The target is a bacterial type II toxin-antitoxin mRNA interferase toxin of the RelE/StbE family.

Target sequence: MWNRKKNISEIINQINNQSKPYQLGKTNYFLRNSNKLLHKNIRQSVLVSTLYLLVNNPNEPSLYTHKLSFRDHISSKINKKYRLIWYYSKKTPKTIILIDIGNHDNVY

Starting nanobody, numbered sequentially along the chain: DVQLVESGGGLVHPGGSLRLSCAASGRTSNIDAMGWFRQAPGKDREFVAAIAKIDDRTYYADSVQGRFTISRDNDKNSVYLQMNSLKPEDTAVYYCAASRILYGLGKSERYDYWGRGTQVTVSS

Predicted complex (target, then binder):
């Protein structure tokens, strides 16, 4: 049986190897928190699908993307409970910086 | 397990400039942001500026926007605060701080590590 489960870094690297309009960066906290949630609270297929949609078009309607009040941080839907928290890099063009996976009720 | 050491404080006349430095050592690989807070006598500790490690995105309090510039040196794990057009109201102890997360950076409780502080005095 092949290893079918991936960690967050492997998922991001695989997506970044695709020819997509955007590239993904991630903070250390994003890696720590998302690895805690992956395969437990969030299925790999759901997260991969969300990230593919995001790098193709952050404004894809099914993502329900909207700005948060703090410092141009942006929220996009993963599932009913969790959202991606991210922002556009000003330093690196066409780059999305993933900063957290937040509970829908705990968006600040 | 992260140590922060500030330097560069001192006495300066109004309108003058100072450059603060903060050197980080220890287990710095988990740090997502570094920043500066300040505290004047009898006042609460106040956010000044922060910088994101991943892309050098900067954040400033309104009171210092346009006068202060935060920057980083990747090679030395150091953060700097260039303070120009200093006013007597800028007089405070300036603290370096480090956060393991990027959001909430204006709130002191978000920062996991703190330096001992360096005094800045702006006086005629």
């Amino acid at each position: 049986m092949w290893n079918r489960k991936k960690n967050i870094s492997e998922i991001i690297n695989q997506i970044n190897n695709q020819s997509k309009p955007y590239q993904l960066g991630k903070t250390n906290y994003f890696l720590r928190n998302s690895n805690k949630l992956l395969h437990k609270n969030i299925r790999q297929s759901v997260l991969v699908s969300t990230l593919y949609l995001l790098v193709n078009n952050p404004n894809e309607p099914s993502l329900y993307t909207h700005k948060l009040s703090f410092r141009d941080h942006i929220s996009s839907k993963i599932n009913k409970k969790y959202r991606l928290i991210w922002y556009y890099s000003k330093k690196t063009p066409k780059t999305i910086i993933l900063i957290d996976i937040g509970n829908h009720d705990n968006v600040y | 397990d992260v140590q922060l050491v500030e330097s560069g404080g001192g006495l300066v006349h109004p309108g003058g400039s100072l450059r603060l430095s903060c050197a980080a050592s220890g287990r710095t690989s988990n740090i997502d942001a570094m920043g500066w807070f300040r505290q004047a006598p009898g006042k609460d500790r106040e956010f000044v500026a922060a910088i994101a490690k991943i892309d050098d995105r900067t954040y400033y309090a309104d009171s210092v926007q346009g006068r202060f510039t935060i920057s980083r040196d990747n090679d030395k794990n150091s953060v700097y605060l260039q303070m120009n057009s200093l006013k007597p109201e800028d007089t405070a102890v300036y603290y370096c701080a480090a956060s393991r997360i990027l959001y909430g950076l204006g709130k002191s409780e978000r920062y996991d590590y703190w330096g001992r502080g360096t005094q800045v005095t702006v006086s005629s």

All structures and effects on binding described here are computed by a structure prediction model, and none is measured in a laboratory.

What happens when the starting nanobody receives D55E in CDR2 and R100L in CDR3?

Prediction: The mutant is inferior by the score, so the starting sequence remains the working design. Originally, binder Asp55 hydrogen-bonds to and rests against target Tyr87, while binder Arg100 makes a backbone hydrogen bond to target Arg32 despite their like charges. The mutant cannot be placed reliably on the target, so its contacts offer no explanation.

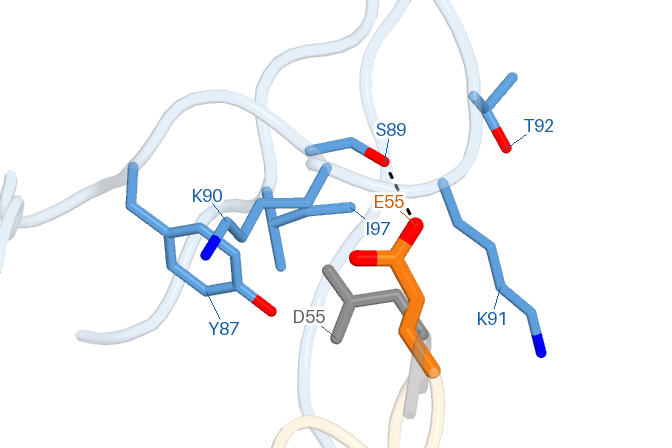
D55E is shown with the old side chain in gray, the new one in orange and target residues, including Tyr87, Ser89 and Lys91, in blue. Dashes in these pictures mark polar contacts in a single prediction; the text goes by what most predictions agree on, which may be fewer bonds.

What if D55E is paired with I101S in CDR3?

Prediction: Predicted binding is improved, and this mutant becomes the working design. The longer Glu55 trades target Tyr87 for a hydrogen bond to Ser89 and packing against Lys91 and Ile97. Binder Ser101 lies against target Tyr29, as the isoleucine did. Elsewhere, hydrogen bonds to target Asn28 disappear, but binder Asp32 bonds to target Thr27, binder Arg57 meets target Lys90, and binder Asp62 forms a salt bridge with target Arg71. Neither substitution can be credited alone.

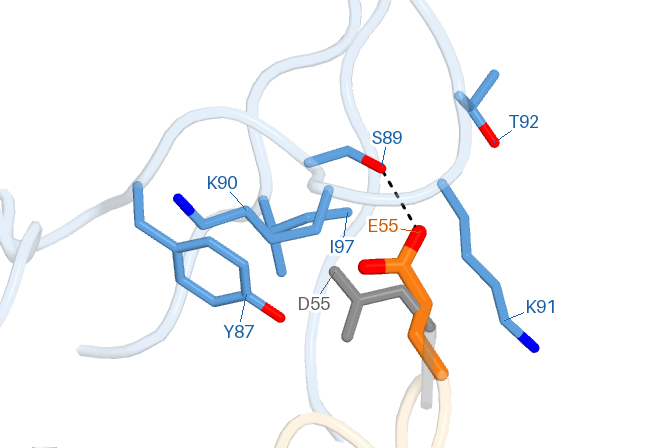
D55E is shown among target Tyr87, Ser89, Lys91 and Ile97.

How does Y103I in CDR3 affect the complex?

Prediction: It is predicted to stabilize the complex and is carried forward. Binder Tyr103 contacts target Leu68, Ile85, Asp100, Val107 and Tyr108, and hydrogen-bonds to the Tyr108 backbone. Isoleucine gives up that bond, Leu68 and Val107, but adds target Ile99. Binder Glu55 also gains a hydrogen bond to target Thr92. A compact aliphatic side chain may fit the target's strand isoleucines better than a large polar ring does.

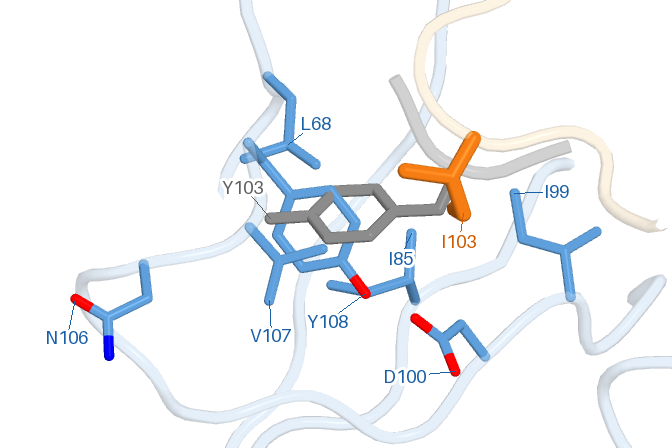
Y103I is shown with target Leu68, Ile85, Ile99, Asp100 and Tyr108.

What follows from N30Y in CDR1 together with S101G?

Prediction: The predicted effect is strongly negative, and neither is kept. Binder Asn30 hydrogen-bonds to and leans on target Arg32; tyrosine keeps the packing and bonds through its backbone. Gly101, lacking a side chain, loses nearly all of serine's contact with target Tyr29. Farther away, binder Glu55 shifts from target Thr92 toward Tyr87, and the salt bridge to target Arg71 is lost. A poorer fit on the helix bearing Tyr29 and Arg32 may disturb the wider interface.

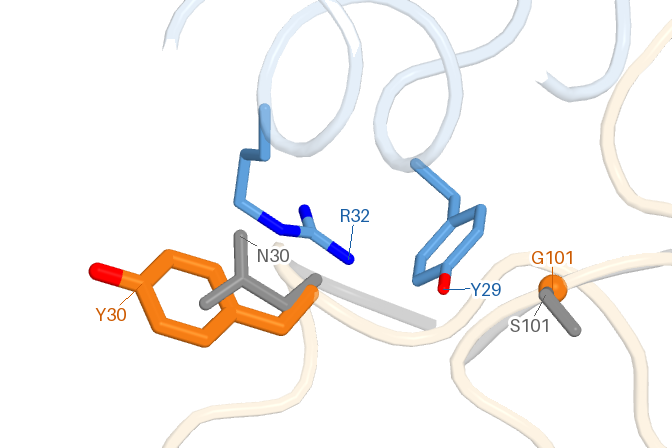
N30Y and S101G are shown beside target Tyr29 and Arg32.

How does the reversion E55D fare alongside R100T?

Prediction: Predicted binding is essentially unchanged, and the working design keeps Glu55 and Arg100. Asp55 retains the hydrogen bond to target Ser89 and exchanges Thr92 and Lys91 for bonding and packing with Tyr87. Thr100 preserves the backbone bond to target Arg32, which needs no particular side chain. Either acid seems acceptable at binder position 55, although opposing effects of the two substitutions could be cancelling.

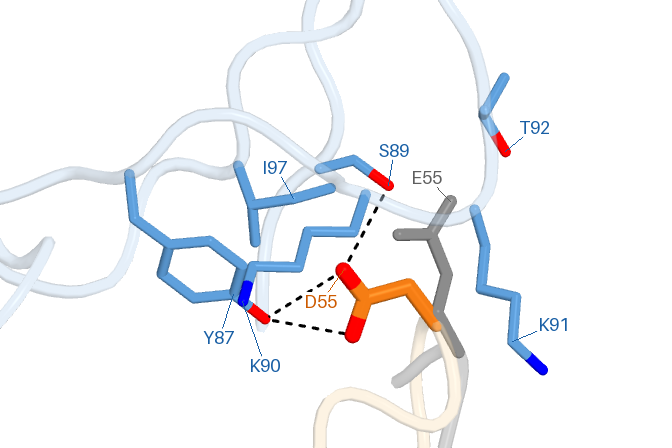
E55D is shown near target Tyr87, Ser89, Lys91 and Thr92.

What do D32P in CDR1 and R57F in CDR2 do?

Prediction: They are predicted to destabilize the complex greatly and are dropped. Binder Asp32 hydrogen-bonds to target Thr27 and the Tyr29 backbone. Binder Arg57 bonds to the backbone of target Arg71 and lies along Tyr87 and Lys90. Neither proline nor phenylalanine has a side chain able to make such bonds, a plausible cause, though the model yields no trustworthy arrangement for this mutant.

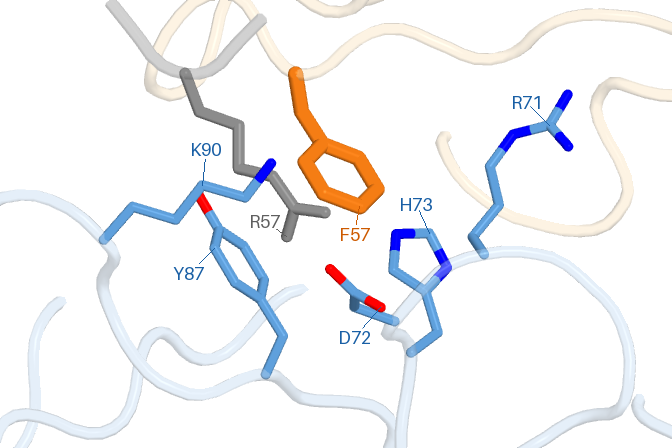
R57F is shown with target Arg71, Tyr87 and Lys90.

What is the effect of I54T with Y59M, both in CDR2?

Prediction: The mutant is far inferior by the score, leaving the working design as it is. Binder Ile54 makes a hydrophobic contact with target Ile97. Binder Tyr59 sits against target Phe70, Arg71 and His73, and hydrogen-bonds to the histidine. The mutant's placement is uncertain, but threonine is smaller and more polar than isoleucine, and methionine lacks tyrosine's ring and hydroxyl. Either change could be responsible.

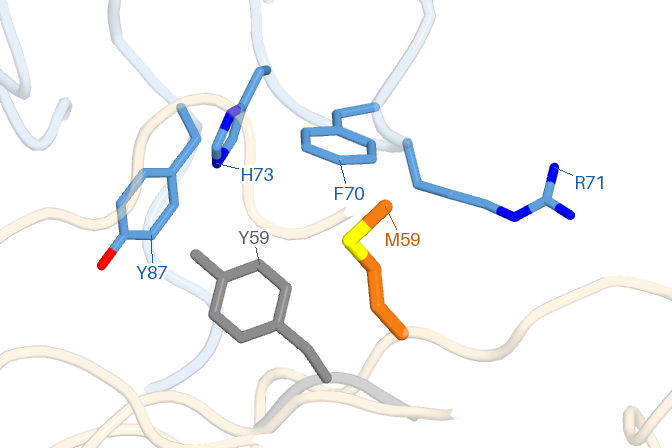
Y59M is shown beside target Phe70, Arg71, His73 and Tyr87.

What about I54D combined with L102Y in CDR3?

Prediction: Predicted binding is sharply reduced, and the pair is discarded. In the working design, Ile54 touches target Ile97, and Leu102 nestles against target Thr27 and Ile99. No dependable complex emerges for the mutant. A charge beside Ile97, a bulky ring beside Ile99, or both may suit this hydrophobic strand poorly.

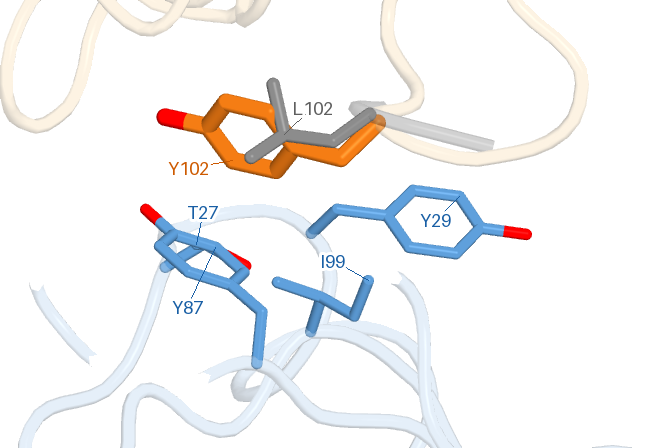
L102Y is shown among target Thr27, Tyr29, Tyr87 and Ile99.

What does L102F do by itself?

Prediction: Its predicted effect is strongly negative, so Leu102 stays. Leucine's packing against target Thr27 and Ile99 gives way to a complex the model cannot settle on. Because phenylalanine is also hydrophobic, this single substitution suggests that size and shape matter here, with a rigid ring unable to stand in for a branched chain.

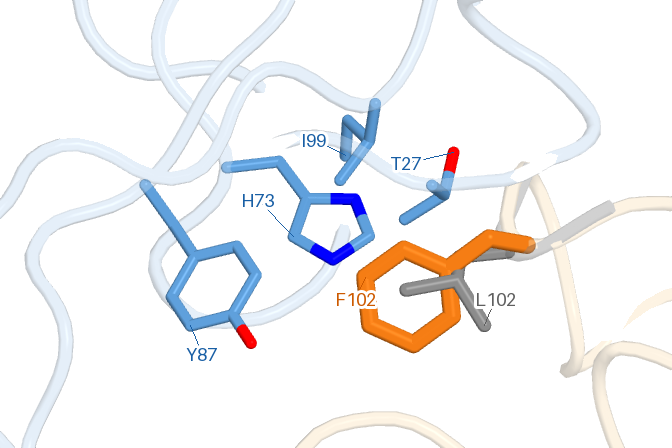
L102F is shown with target Thr27, His73, Tyr87 and Ile99.

How does the working design respond to S29T in CDR1?

Prediction: The predicted effect is about neutral, and Ser29 is retained. Both serine and threonine hydrogen-bond to target Asn28 through their backbone, which probably explains why an extra methyl group matters little.

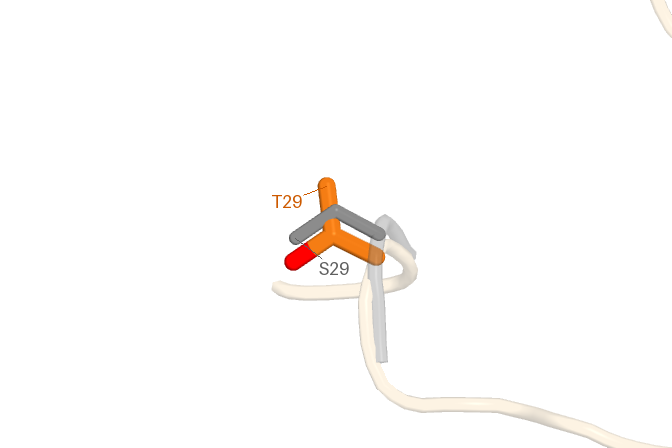
S29T is shown with no target residue near enough to be drawn.

What results from E55W?

Prediction: Predicted binding is greatly reduced, and Glu55 stays. Glutamate hydrogen-bonds to target Ser89 and Thr92 and rests against Lys91, whereas the tryptophan mutant has no reliable binding geometry. This polar, lysine-bearing loop seems to accommodate either acid much more readily than a large aromatic group.

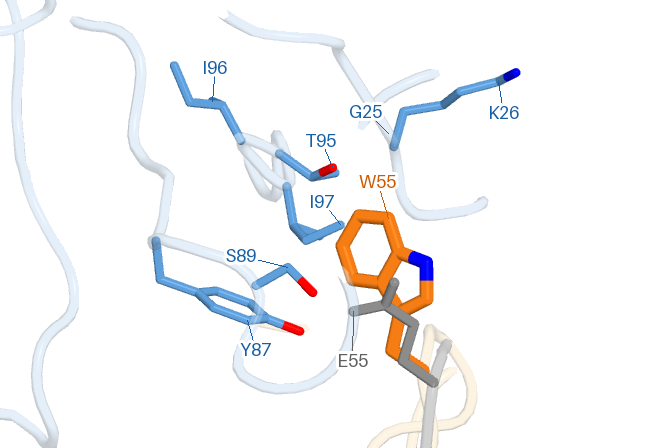
E55W is laid onto the earlier design's pose, with target residues including Lys26, Tyr87, Ser89 and Ile97.

How do D32T and L102V fare together?

Prediction: The mutant is far inferior by the score and is set aside. Threonine may fail to reproduce the bonds from binder Asp32 to target Thr27 and Tyr29, and valine may be too short to reach target Thr27 and Ile99 as leucine does. The modelled complex is too uncertain to confirm either idea.

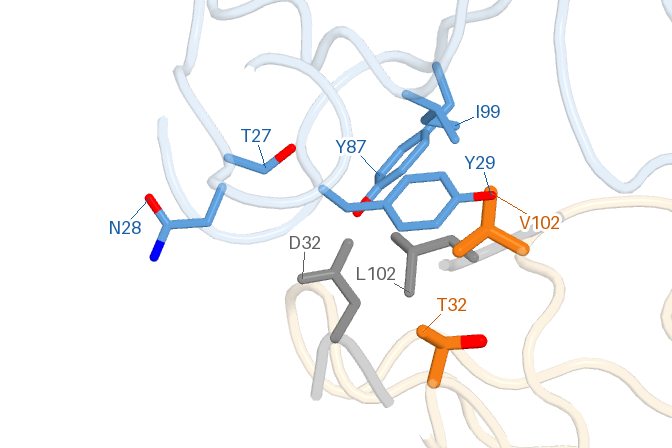
L102V and D32T are shown near target Thr27, Asn28, Tyr29 and Ile99.

What happens with R100L and G106D, both in CDR3?

Prediction: The mutant is superior by the score, and both substitutions enter the working design. Leu100 keeps the backbone hydrogen bond to target Arg32 while removing a positive charge from its vicinity. Binder Asp106 packs against target Phe70, which glycine only grazed. Less repulsion or added contact could explain the gain, but neither is isolated. R100L also appears in the inferior first mutant, so its partner substitution or the surrounding sequence seems to matter.

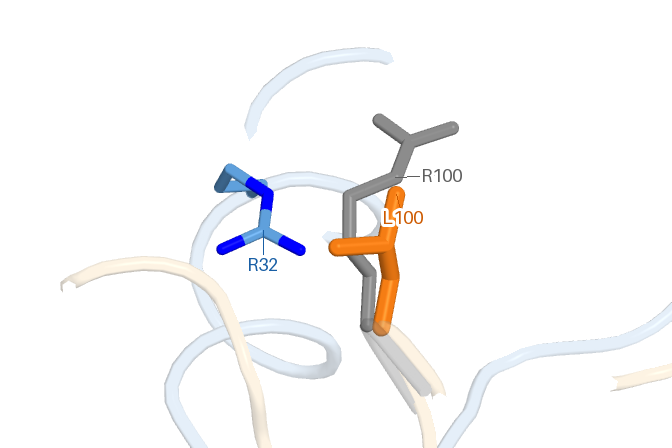
R100L is shown beside target Arg32.

What if S29T is combined with Y59F?

Prediction: The pair is predicted to destabilize the complex markedly and is not adopted. Thr29 makes a backbone bond to target Asn28, which serine hardly reaches in this working design. Phe59 still meets target Phe70 and Arg71 but loses both packing and hydrogen bonding with His73. Binder Asp62 loses its salt bridge to target Arg71, and binder Glu55 rearranges away from target Thr92. Since S29T alone is about neutral in the earlier working design, the missing tyrosine hydroxyl is the likelier cause.

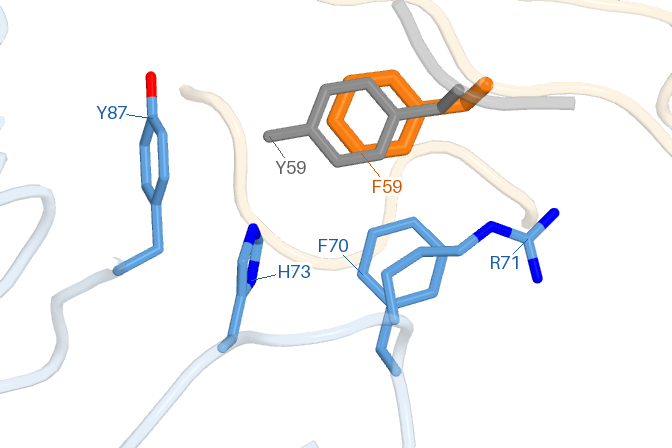
Y59F is shown with target Phe70, Arg71, His73 and Tyr87.

What does the charge reversal R57E do?

Prediction: Predicted binding is reduced, so Arg57 is kept. Glutamate replaces a like-charge approach to target Lys90 with a salt bridge, but forfeits arginine's hydrogen bond to the target Arg71 backbone and its packing against Tyr87. Those contacts appear to be worth more than the new charge pair.

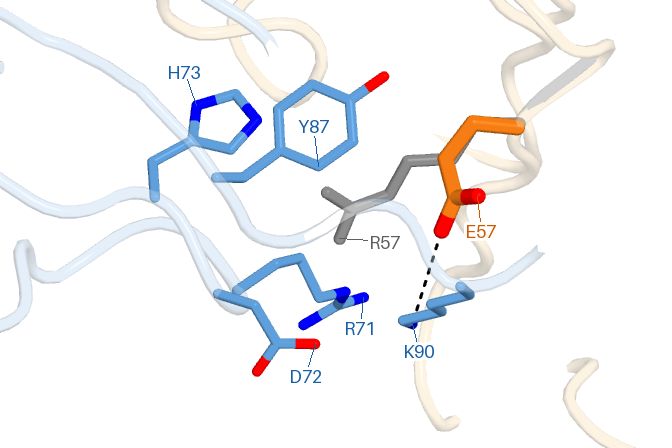
R57E is shown among target Arg71, Asp72, Tyr87 and Lys90.

What comes of D32G in CDR1 together with D106T in CDR3?

Prediction: The predicted effect is strongly negative, and the working design keeps both aspartates. Binder Asp32 hydrogen-bonds to target Thr27 and the Tyr29 backbone, while binder Asp106 rests against target Phe70. The mutant's position on the target is too uncertain to read new contacts from. Glycine has no side chain to make those bonds, and proline and threonine at position 32 also accompany large predicted losses. This suggests that Asp32 matters, though each of its replacements comes with a second substitution, and D106T may contribute here.

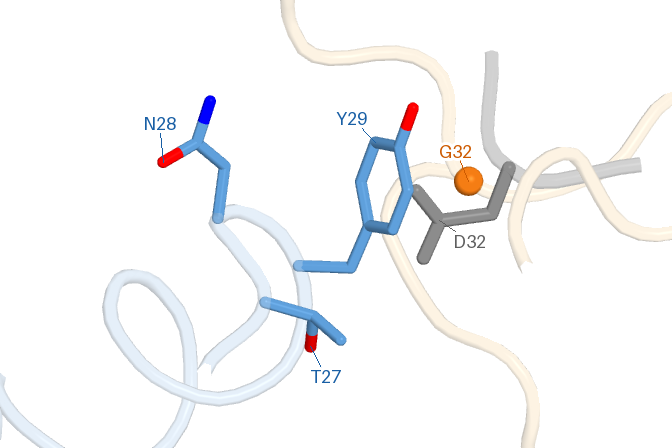
D32G is shown beside target Thr27, Asn28 and Tyr29.

The best design overall carries D55E, R100L, I101S, Y103I and G106D. It is far superior to the starting nanobody by the score, and its interface is predicted with confidence.

Final sequence: DVQLVESGGGLVHPGGSLRLSCAASGRTSNIDAMGWFRQAPGKDREFVAAIAKIEDRTYYADSVQGRFTISRDNDKNSVYLQMNSLKPEDTAVYYCAASLSLIGLDKSERYDYWGRGTQVTVSS

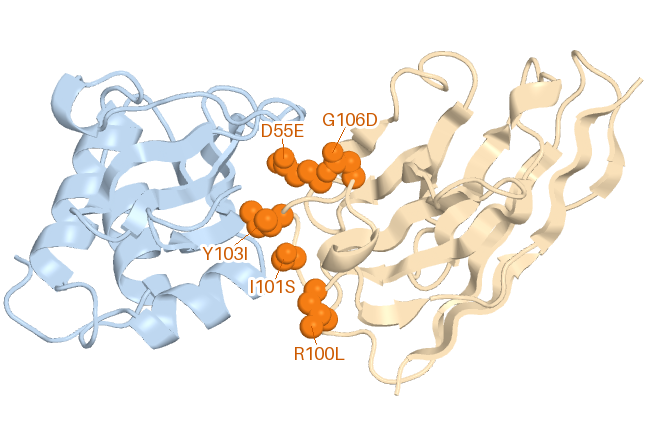
The whole final complex is shown with the target in pale blue, the binder in pale orange and the side chains that differ from the start as orange spheres.

Against this target, the predictions favor medium-sized aliphatic side chains on the hydrophobic strands: binder Ile54 on target Ile97, binder Leu102 on target Ile99 and nearby Thr27, and binder Ile103 on target Ile85 and Ile99. Single substitutions support this preference at positions 102 and 103, while the evidence for position 54 comes only from pairs.

Around that patch, they favor polar groups that hydrogen-bond to the target. These are an acid at binder position 55 for the target's Ser89 to Thr92 loop, Arg57 for the backbone of target Arg71, Tyr59 with its hydroxyl for target His73, and probably Asp32 for target Thr27 and Tyr29. The nanobody framework also holds target Arg71, through the Tyr60 backbone and an Asp62 salt bridge. Binder Asn30 and Ser101 meet the target helix at Arg32 and Tyr29, and binder Leu105 and Asp106 cover target Phe70. Binder positions 29 and 100, which bond through the backbone, seem less dependent on a particular side chain.

The predictions disfavor aromatic rings at binder position 102, tryptophan at 55, and trading the contacts of Arg57 for a salt bridge. On the weaker evidence of paired substitutions, they also disfavor replacing Asp32 or Tyr59, making position 54 polar, and combining tyrosine at 30 with glycine at 101.